# Reshaping an antibody interface against a DUF1488 family protein

The target was a DUF1488 family protein from Derxia, or possibly one domain of it. The binder was an antibody Fv with a heavy chain (HC) and a light chain (LC), each numbered sequentially. Every structure and outcome here was computed, with no affinity measured.

Target: MERSGPLHEHWLWLRLRDASGKRVTYLIERETLIALEGAEFSDLDQAYERHTDRIETAARQRFDAAGHGDAIVLTLDDLDGIG

Starting design: VH: QVQLQQPGTDLVKPGASVKLSCKASGYDLTYSIVHWVKQRPGQGLEWIGNILYQLEVVNQNEKFKNKATLTVDKSSSTAYMHLSSLTSEDSAVYYCAIQDYHIFYWGQGTTLTVSS VL: DIVMTQSQKFMSTSVGDRVSVTCKASQNIRNKLAWYQQKPGQSPKALIYSATTRLSGVPDRFTGSGSGTDFTLTISDVQSEDLTEYFCEQYFGLRVTFGGGTKLEIK

Predicted starting complex, target first:
Amino acid sequence: MERSGPLHEHWLWLRLRDASGKRVTYLIERETLIALEGAEFSDLDQAYERHTDRIETAARQRFDAAGHGDAIVLTLDDLDGIG
Amino acid sequence: QVQLQQPGTDLVKPGASVKLSCKASGYDLTYSIVHWVKQRPGQGLEWIGNILYQLEVVNQNEKFKNKATLTVDKSSSTAYMHLSSLTSEDSAVYYCAIQDYHIFYWGQGTTLTVSS
Amino acid sequence: DIVMTQSQKFMSTSVGDRVSVTCKASQNIRNKLAWYQQKPGQSPKALIYSATTRLSGVPDRFTGSGSGTDFTLTISDVQSEDLTEYFCEQYFGLRVTFGGGTKLEIK
């Protein structure tokens, strides 16, 4: 699994390999992580560290729905199951 | 101060290709998203696609998948859109716009005329 | 794709009036909506982002409202320079779409 830091103060990005080995890029808005964490939110990297399994699970579930070639934006609904 | 430089006009023949440029100055494009937008005379705005500058990941309107190819040159802070197999339907103003999250900075547009 | 609909293509108004331009999204886009003004021969000029936030230098007479699917740009005390075209833009996620535009004309 391949991960990198924030794209800007407003976006967290990561790259995961799917079952076929293809790399897919995912983006998460700062606002989504703030909504997920509430008062616990401090920065994008710490939010990722606290929610790594949740984020990676949501990313893999969204992969099957994605159009080819596009980056995928993960939403609060994707992370929470109920947004 | 953000400045986006686009050539003002380009005149090309049907069947040719053209590479339109959008050069930024006064702004670090690293975390930005560069959009391309088409506007035919008297018509609305039509989103062609974008490129995430740092990652070079392209998201594109399916309508333009076989028409437009989006790239960047990081050494010169320039985004490019290559348009192929030009017809009169491609005659339009083409804008680049740089998205810094909520805020979009627009170039002045390139007027492309495809004429025999 | 998210379709943005501006149901009125033209609206007649007079200087000093209050006018509202509407925009509807085909799905919930939260507050990821911008309003633009475009004069003939010019590039779009951003007025509002996040549905309600005016950009610096935009007069107080421009007000954005709404969230979710229904959005409104209200111009109070219309000035002669406001008699031009307005369109909405959704930027929910990475893909962008525009409304078809609404042209304000003198009554």
């Amino acid at each position: 699994m391949e991960r990198s830091g924030p794209l800007h103060e407003h976006w967290l990005w990561l790259r995961l390999r799917d079952a076929s080995g293809k790399r897919v890029t995912y983006l998460i808005e700062r606002e989504t992580l703030i909504a997920l964490e509430g008062a616990e939110f401090s920065d994008l990297d710490q939010a990722y560290e606290r929610h790594t399994d949740r984020i990676e699970t949501a990313a893999r579930q969204r992969f099957d729905a994605a159009g080819h070639g596009d980056a995928i934006v993960l939403t609060l609904d994707d992370l929470d199951g109920i947004g | 101060q953000v400045q986006l430089q686009q050539p003002g006009t380009d005149l090309v023949k049907p069947g040719a290709s053209v590479k339109l440029s959008c050069k930024a100055s006064g702004y670090d494009l690293t975390y930005s998203i560069v959009h391309w937008v088409k506007q035919r005379p008297g018509q609305g705005l039509e989103w062609i696609g974008n490129i995430l500058y740092q990652l070079e990941v392209v998201n594109q309107n399916e309508k333009f998948k076989n028409k437009a190819t989006l790239t960047v040159d990081k050494s010169s802070s320039t985004a490019y859109m290559h348009l192929s197999s030009l017809t009169s339907e491609d005659s339009a103003v083409y804008y680049c716009a740089i998205q810094d999250y909520h805020i979009f900075y627009w170039g002045q547009g390139t007027t492309l005329t495809v004429s025999s | 794709d998210i379709v943005m609909t501006q149901s009125q293509k033209f609206m007649s108004t007079s200087v000093g009036d209050r006018v509202s331009v509407t925009c509807k999204a085909s799905q919930n886009i939260r507050n990821k909506l911008a309003w633009y003004q475009q004069k003939p021969g010019q590039s779009p000029k951003a007025l509002i982002y996040s549905a309600t936030t005016r950009l610096s230098g935009v007069p107080d007479r421009f007000t954005g409202s709404g969230s979710g699917t229904d959005f409104t740009l209200t111009i109070s005390d219309v000035q002669s320079e406001d008699l031009t075209e307005y369109f909405c833009e959704q930027y929910f996620g990475l893909r962008v779409t525009f409304g078809g535009g609404t042209k304000l004309e003198i009554k």

Residues marked HC or LC belong to the antibody, and all others to the target.

In the starting model, CDR-H2 lay against the target's strands. HC Leu52 packed on Leu27, while HC Leu55 packed on Trp13 and made a backbone hydrogen bond to Arg15. HC Val57 rested on Ala71, and HC Asn59 touched Asp70 and hydrogen-bonded to the Ala71 backbone. HC Tyr31 covered loop residues Leu7 and His8, with HC Gln54 also on Leu7. HC Tyr101 lay against His10, Trp11 and Glu29 and hydrogen-bonded to Glu31.

LC Arg30 formed a salt bridge with Glu29, LC Lys32 with Glu29 and Glu31, and LC Arg95 with Asp70. LC Leu94 packed on Leu27, Ala71 and Val73. This was the first working design, and each step was compared with the working design of the moment.

## Step 1: HC Val58→Thr

HC Val58→Thr left predicted binding about the same. This CDR-H2 valine only grazed Asp70, and the similarly shaped threonine made no lasting contact. HC Asn59 lost its hydrogen bond to Ala71 at no evident cost. Valine stayed.

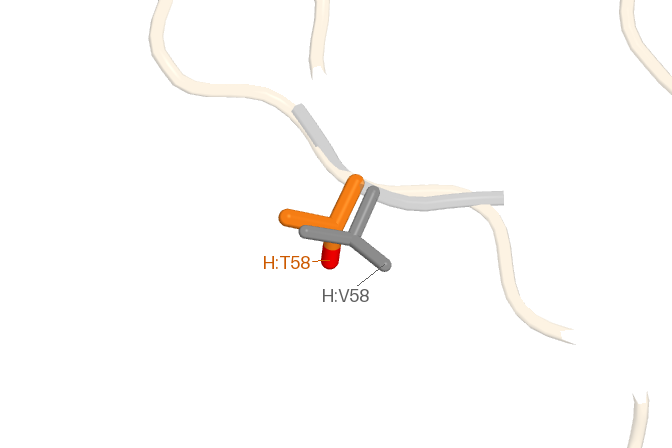
HC Val58→Thr is shown with no target residue close enough to draw; in close-ups, old side chains are gray, new ones orange and target residues blue. Dashes in these pictures mark polar contacts in a single prediction; only those that persist from model to model count as bonds in the text.

## Step 2: HC Val57→Ala

With HC Val57→Ala, predicted affinity was essentially unchanged. Valine had packed on Ala71, whereas the smaller alanine merely brushed Thr25, suggesting that the valine's packing contributed little here. The change was not kept.

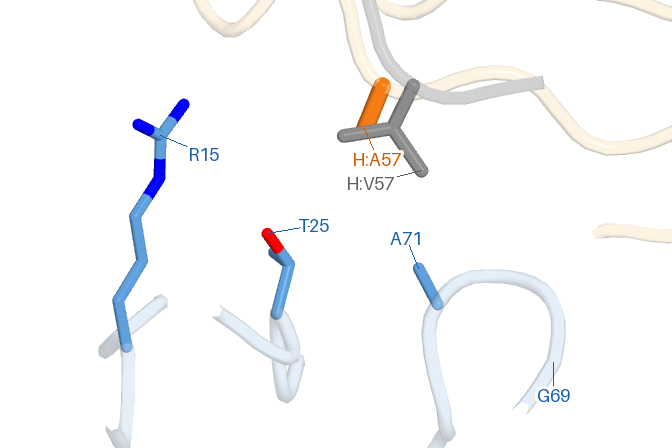
HC Val57→Ala is shown with target Arg15, Thr25, Gly69 and Ala71.

## Step 3: LC Gly93→Leu

LC Gly93→Leu made the modelled interaction much stronger. Lacking a side chain, this CDR-L3 glycine had only skimmed Trp11 and Val73. Leucine packed on Val73, plausibly burying hydrophobic surface that had been left uncovered.

The surroundings shifted too. LC Leu94 traded Ala71 for Trp11, LC Arg30 gained a salt bridge with Glu31, and HC Asn59 lost its hydrogen bond to Ala71. This became the working design.

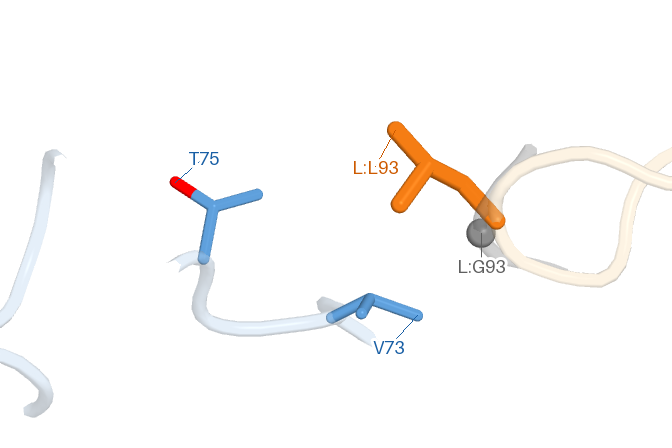
LC Gly93→Leu is shown with target Val73 and Thr75.

## Step 4: HC Asp28→Thr

HC Asp28→Thr scored about level with the working design. Neither residue held a contact with the target, so this CDR-H1 charge seemed to matter little. Aspartate was retained.

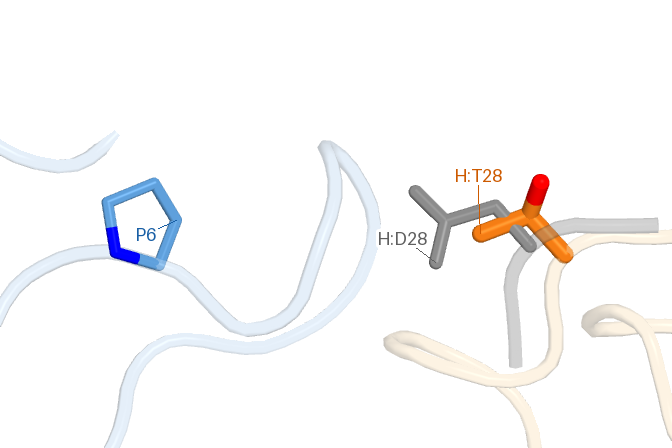
HC Asp28→Thr is shown with target Pro6.

## Step 5: HC Ile33→Leu, HC Leu55→Ile and HC Asp100→His

Together, HC Ile33→Leu, HC Leu55→Ile and HC Asp100→His weakened predicted binding. HC positions 33 and 100 had no stable target contact before or after. HC Ile55 preserved the Trp13 packing and Arg15 backbone bond, and also reached Leu7.

However, HC Leu52 came off Leu27, and HC Tyr101 lost its hydrogen bond to Glu31. Those losses may have outweighed the added packing, though no single change could be blamed. All three were discarded.

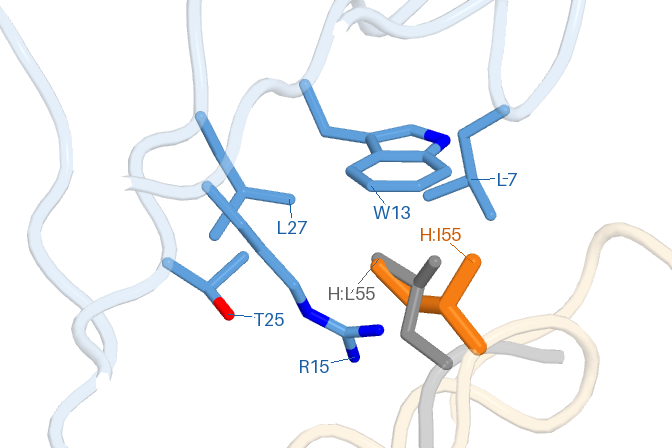
HC Leu55→Ile is shown with target Leu7, Trp13, Arg15, Thr25 and Leu27.

## Step 6: HC Ile103→Pro

Predicted affinity decreased sharply with HC Ile103→Pro. Neither residue engaged the target, yet HC Tyr101 and LC Arg30 both lost their bonds to Glu31, while HC Asn59 regained its bond to Ala71. Proline restricts the backbone and lacks an amide hydrogen, so it may have distorted CDR-H3 and disturbed its neighbours. Isoleucine stayed.

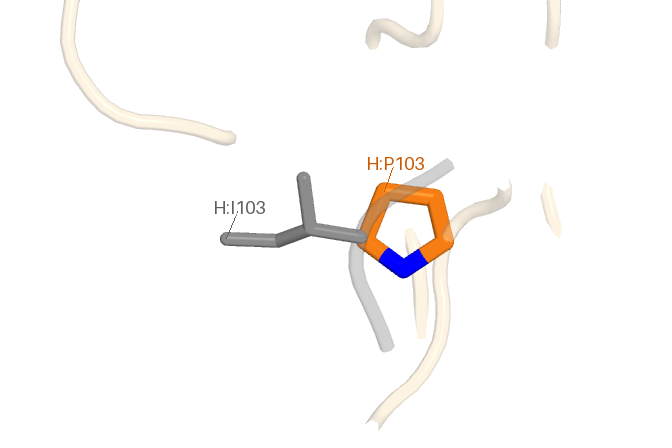
HC Ile103→Pro is shown with no target residue close enough to draw.

## Step 7: HC Asp100→Glu, LC Phe92→Leu and LC Leu93→Gly

The combination of HC Asp100→Glu, LC Phe92→Leu and LC Leu93→Gly scored below the working design. The longer HC Glu100 just reached His8, and LC position 92 remained out of contact. LC Gly93 only grazed Val73, and LC Leu94 slipped off Trp11. This undid the packing gained in step 3, making the glycine a likely contributor, although it was not isolated here. The set was dropped.

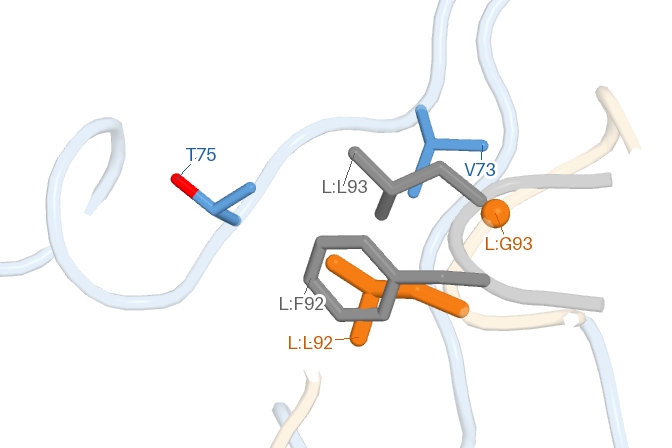
LC Leu93→Gly and LC Phe92→Leu are shown with target Val73 and Thr75.

## Step 8: LC Leu93→Thr

After LC Leu93→Thr, predicted binding was far weaker. Leucine had packed on Val73, but the threonine variant could not be placed reliably on the target. Threonine is shorter, polar and branched next to the backbone, any of which might have suited this hydrophobic spot poorly. Leucine was retained.

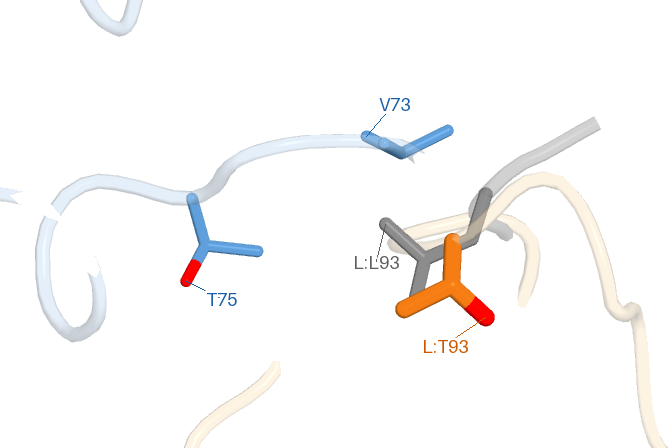
LC Leu93→Thr is shown with target Val73 and Thr75.

## Step 9: HC Leu55→Val, HC Val57→Tyr and LC Lys32→Ala

Combining HC Leu55→Val, HC Val57→Tyr and LC Lys32→Ala greatly weakened the modelled interaction, and no dependable pose emerged. In the working design, HC Leu55 covered Trp13, HC Val57 sat against Thr25 and Ala71, and LC Lys32 paired with Glu29 and Glu31. Shortened packing, crowding by tyrosine and the missing positive charge were all plausible causes that could not be separated. None of the changes was kept.

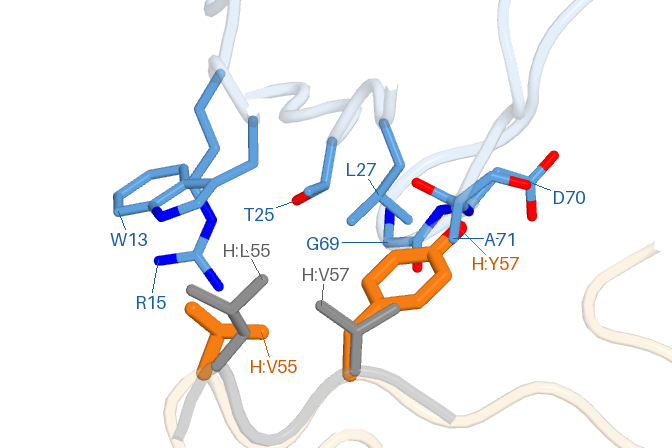
HC Val57→Tyr and HC Leu55→Val are laid onto the earlier design's pose, with target Trp13, Arg15, Thr25, Leu27, Gly69, Asp70 and Ala71.

## Step 10: HC Gln54→Leu, HC Asp100→Thr and LC Leu93→Ser

A variant carrying HC Gln54→Leu, HC Asp100→Thr and LC Leu93→Ser scored far below the working design. Its placement was too uncertain to read new contacts. Of the replaced residues, only LC Leu93 had a persistent target contact in the working design, on Val73. Small, polar serine was therefore a natural suspect, but the HC changes could also have contributed. The variant was set aside.

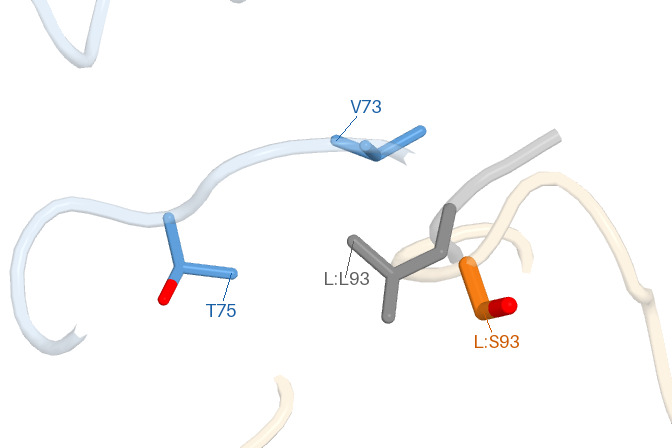
LC Leu93→Ser is shown with target Val73 and Thr75.

## Step 11: HC Val57→Ala

Made now alongside LC Leu93, HC Val57→Ala increased predicted affinity. Alanine still packed on Thr25 and Ala71, and neighbouring HC Val58 gained backbone-to-backbone hydrogen bonds with Gly69 and Ala71. HC Tyr101 lost its bond to Glu31.

The smaller side chain probably let CDR-H2 approach closely enough for the backbones to pair. The same change had been neutral in step 2, so its value appeared to depend on how the light chain seated the antibody. This became the working design.

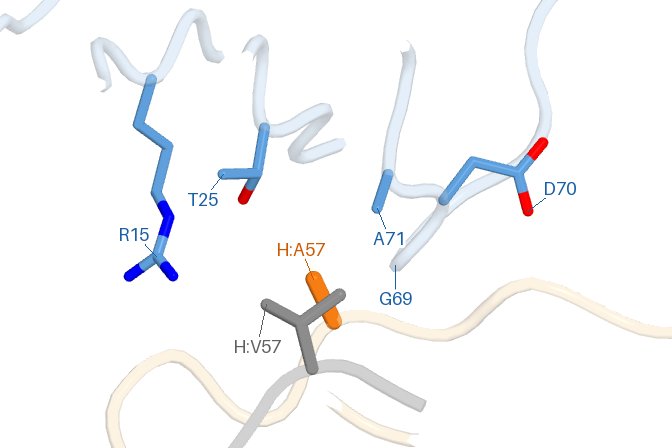
HC Val57→Ala is shown with target Arg15, Thr25, Gly69, Asp70 and Ala71.

## Step 12: HC Val34→Ile

The modelled interaction held steady with HC Val34→Ile. This CDR-H1 position made no lasting target contact with either residue, and the extra carbon was apparently tolerated. Valine remained.

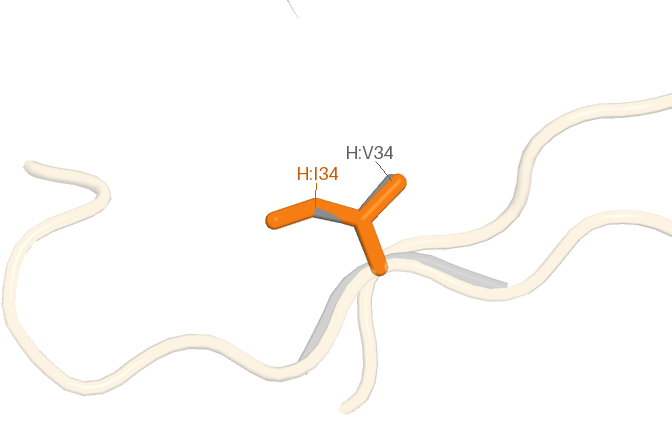
HC Val34→Ile is shown with no target residue close enough to draw.

## Step 13: LC Leu93→Val

LC Leu93→Val caused a large decrease in predicted affinity. Leucine by now packed on both Val73 and Thr75, whereas valine gave no trustworthy pose. Hydrophobicity alone was evidently insufficient. Since even glycine had allowed a pose, short reach was unlikely to be the whole explanation. Valine and threonine both branch next to the backbone, which may have strained CDR-L3. Leucine stayed.

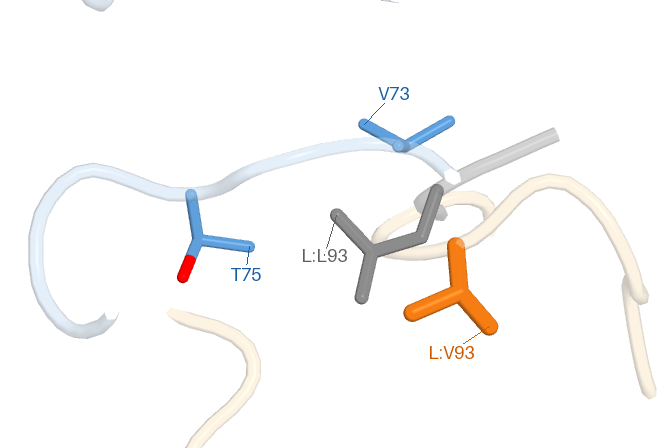
LC Leu93→Val is shown with target Val73 and Thr75.

## Step 14: HC Tyr101→Asn

Predicted binding was weaker with HC Tyr101→Asn. The CDR-H3 tyrosine had packed on His10, Trp11 and Glu29 and hydrogen-bonded to Glu29. Asparagine engaged only His10, through packing and a hydrogen bond. The small amide apparently could not replace a broad ring whose hydroxyl reached the acid, and tyrosine was kept.

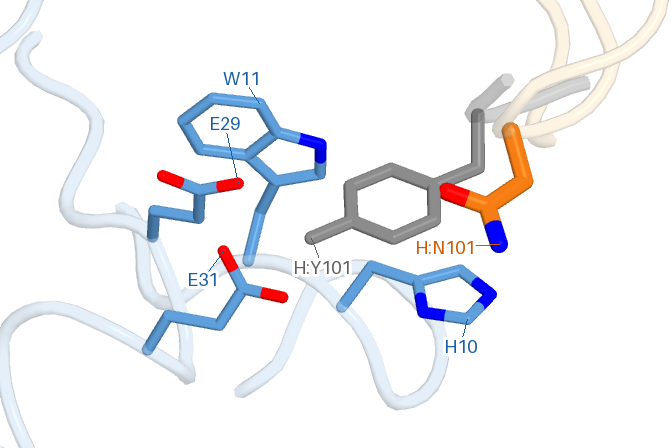
HC Tyr101→Asn is shown with target His10, Trp11, Glu29 and Glu31.

## Step 15: HC Tyr31→Trp, HC Asn59→Asp and LC Leu94→Lys

With HC Tyr31→Trp, HC Asn59→Asp and LC Leu94→Lys, the modelled interaction became much weaker and the pose uncertain. Previously, HC Tyr31 had covered Leu7 and His8, HC Asn59 had brushed Ala71, and LC Leu94 had packed on Trp11 and Val73. Lysine may have brought charge into a hydrophobic patch, aspartate may have repelled Asp70, or tryptophan may have been too bulky. The cause remained unresolved, and all three were dropped.

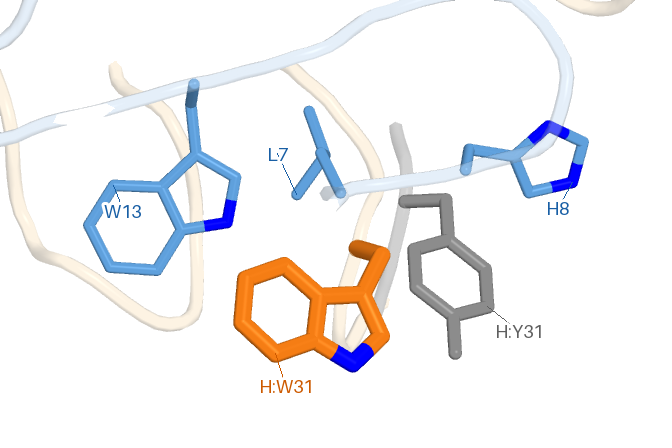
HC Tyr31→Trp is laid onto the earlier design's pose, with target Leu7, His8 and Trp13.

## Step 16: HC Val58→Thr, HC Asn59→Leu and LC Leu55→Gln

Together, HC Val58→Thr, HC Asn59→Leu and LC Leu55→Gln strengthened predicted binding. HC Thr58 preserved the backbone bonds with Gly69 and Ala71. HC Leu59 packed on Ala71, which asparagine had only grazed, while HC Tyr101 lost its packing on Trp11. LC position 55, in CDR-L2, stayed out of contact.

Leucine against alanine's methyl group offered a plausible explanation, but no variant tested it alone, and the threonine had been neutral only in an earlier setting. All three entered the working design.

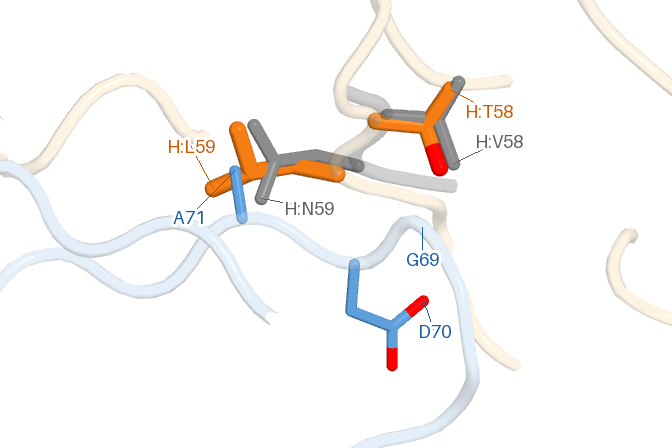
HC Val58→Thr and HC Asn59→Leu are shown with target Gly69, Asp70 and Ala71.

## Step 17: LC Thr53→Asn

LC Thr53→Asn made no appreciable difference to predicted affinity. It exchanged one small polar residue for another in CDR-L2, and neither held a target contact. Threonine remained.

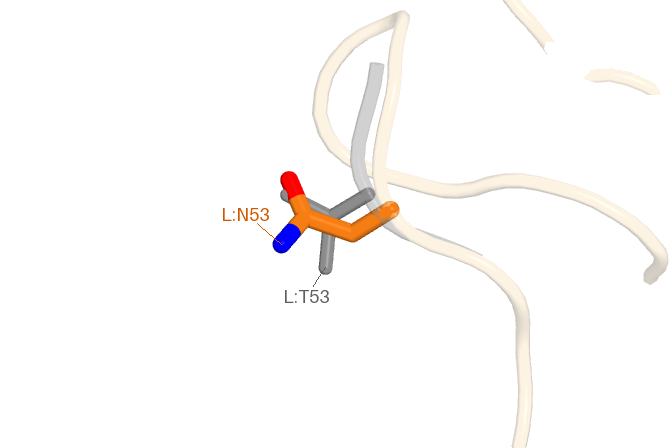
LC Thr53→Asn is shown with no target residue close enough to draw.

## The resulting design

The best design came from step 16. It carried HC Val57→Ala, HC Val58→Thr, HC Asn59→Leu, LC Leu55→Gln and LC Gly93→Leu, and it scored far above the start with a confidently predicted interface.

Final design: VH: QVQLQQPGTDLVKPGASVKLSCKASGYDLTYSIVHWVKQRPGQGLEWIGNILYQLEATLQNEKFKNKATLTVDKSSSTAYMHLSSLTSEDSAVYYCAIQDYHIFYWGQGTTLTVSS VL: DIVMTQSQKFMSTSVGDRVSVTCKASQNIRNKLAWYQQKPGQSPKALIYSATTRQSGVPDRFTGSGSGTDFTLTISDVQSEDLTEYFCEQYFLLRVTFGGGTKLEIK

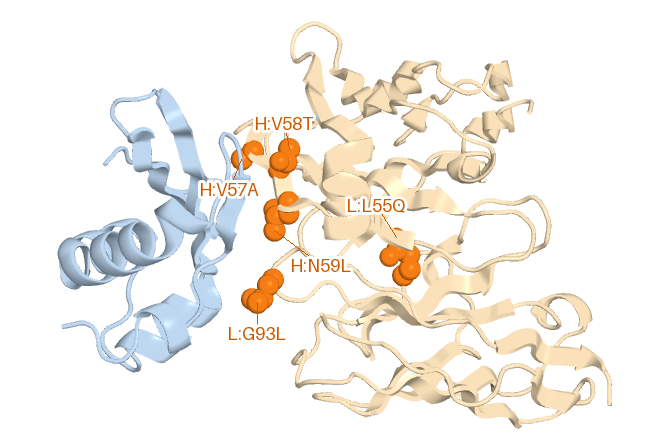
The whole final complex is shown with the target pale blue, the binder pale orange and side chains that differ from the start as orange spheres.

## What this target wants from a binder

The predictions favored hydrophobic cover around Val73, with LC Leu93 on Val73 and Thr75 and LC Leu94 on Trp11 and Val73. Leucine at LC position 93 gave the largest computed gain from a single change.

They also favored a close approach by CDR-H2. With LC Leu93 present, a small alanine at HC position 57 fitted against Thr25 and Ala71, and the backbone of HC position 58 paired with Gly69 and Ala71 as either valine or threonine. Leucines at HC positions 52, 55 and 59 covered Leu27, Trp13 and Ala71, respectively, while backbone bonds from HC Leu55 and HC Glu56 reached Arg15 and Arg23.

Tyrosine was preferred over asparagine at HC position 101, beside His10 and Glu29. The best model also kept the aromatic HC Tyr31 on Leu7 and His8, and the positive LC Arg30 and LC Lys32 opposite Glu29 and Glu31, although these were never changed alone.

The predictions argued against glycine, valine or threonine at LC position 93 and proline at HC position 103. Bulk at HC position 57, charge at LC position 94 and removal of LC Lys32 deserved caution, but that evidence came only from combined changes.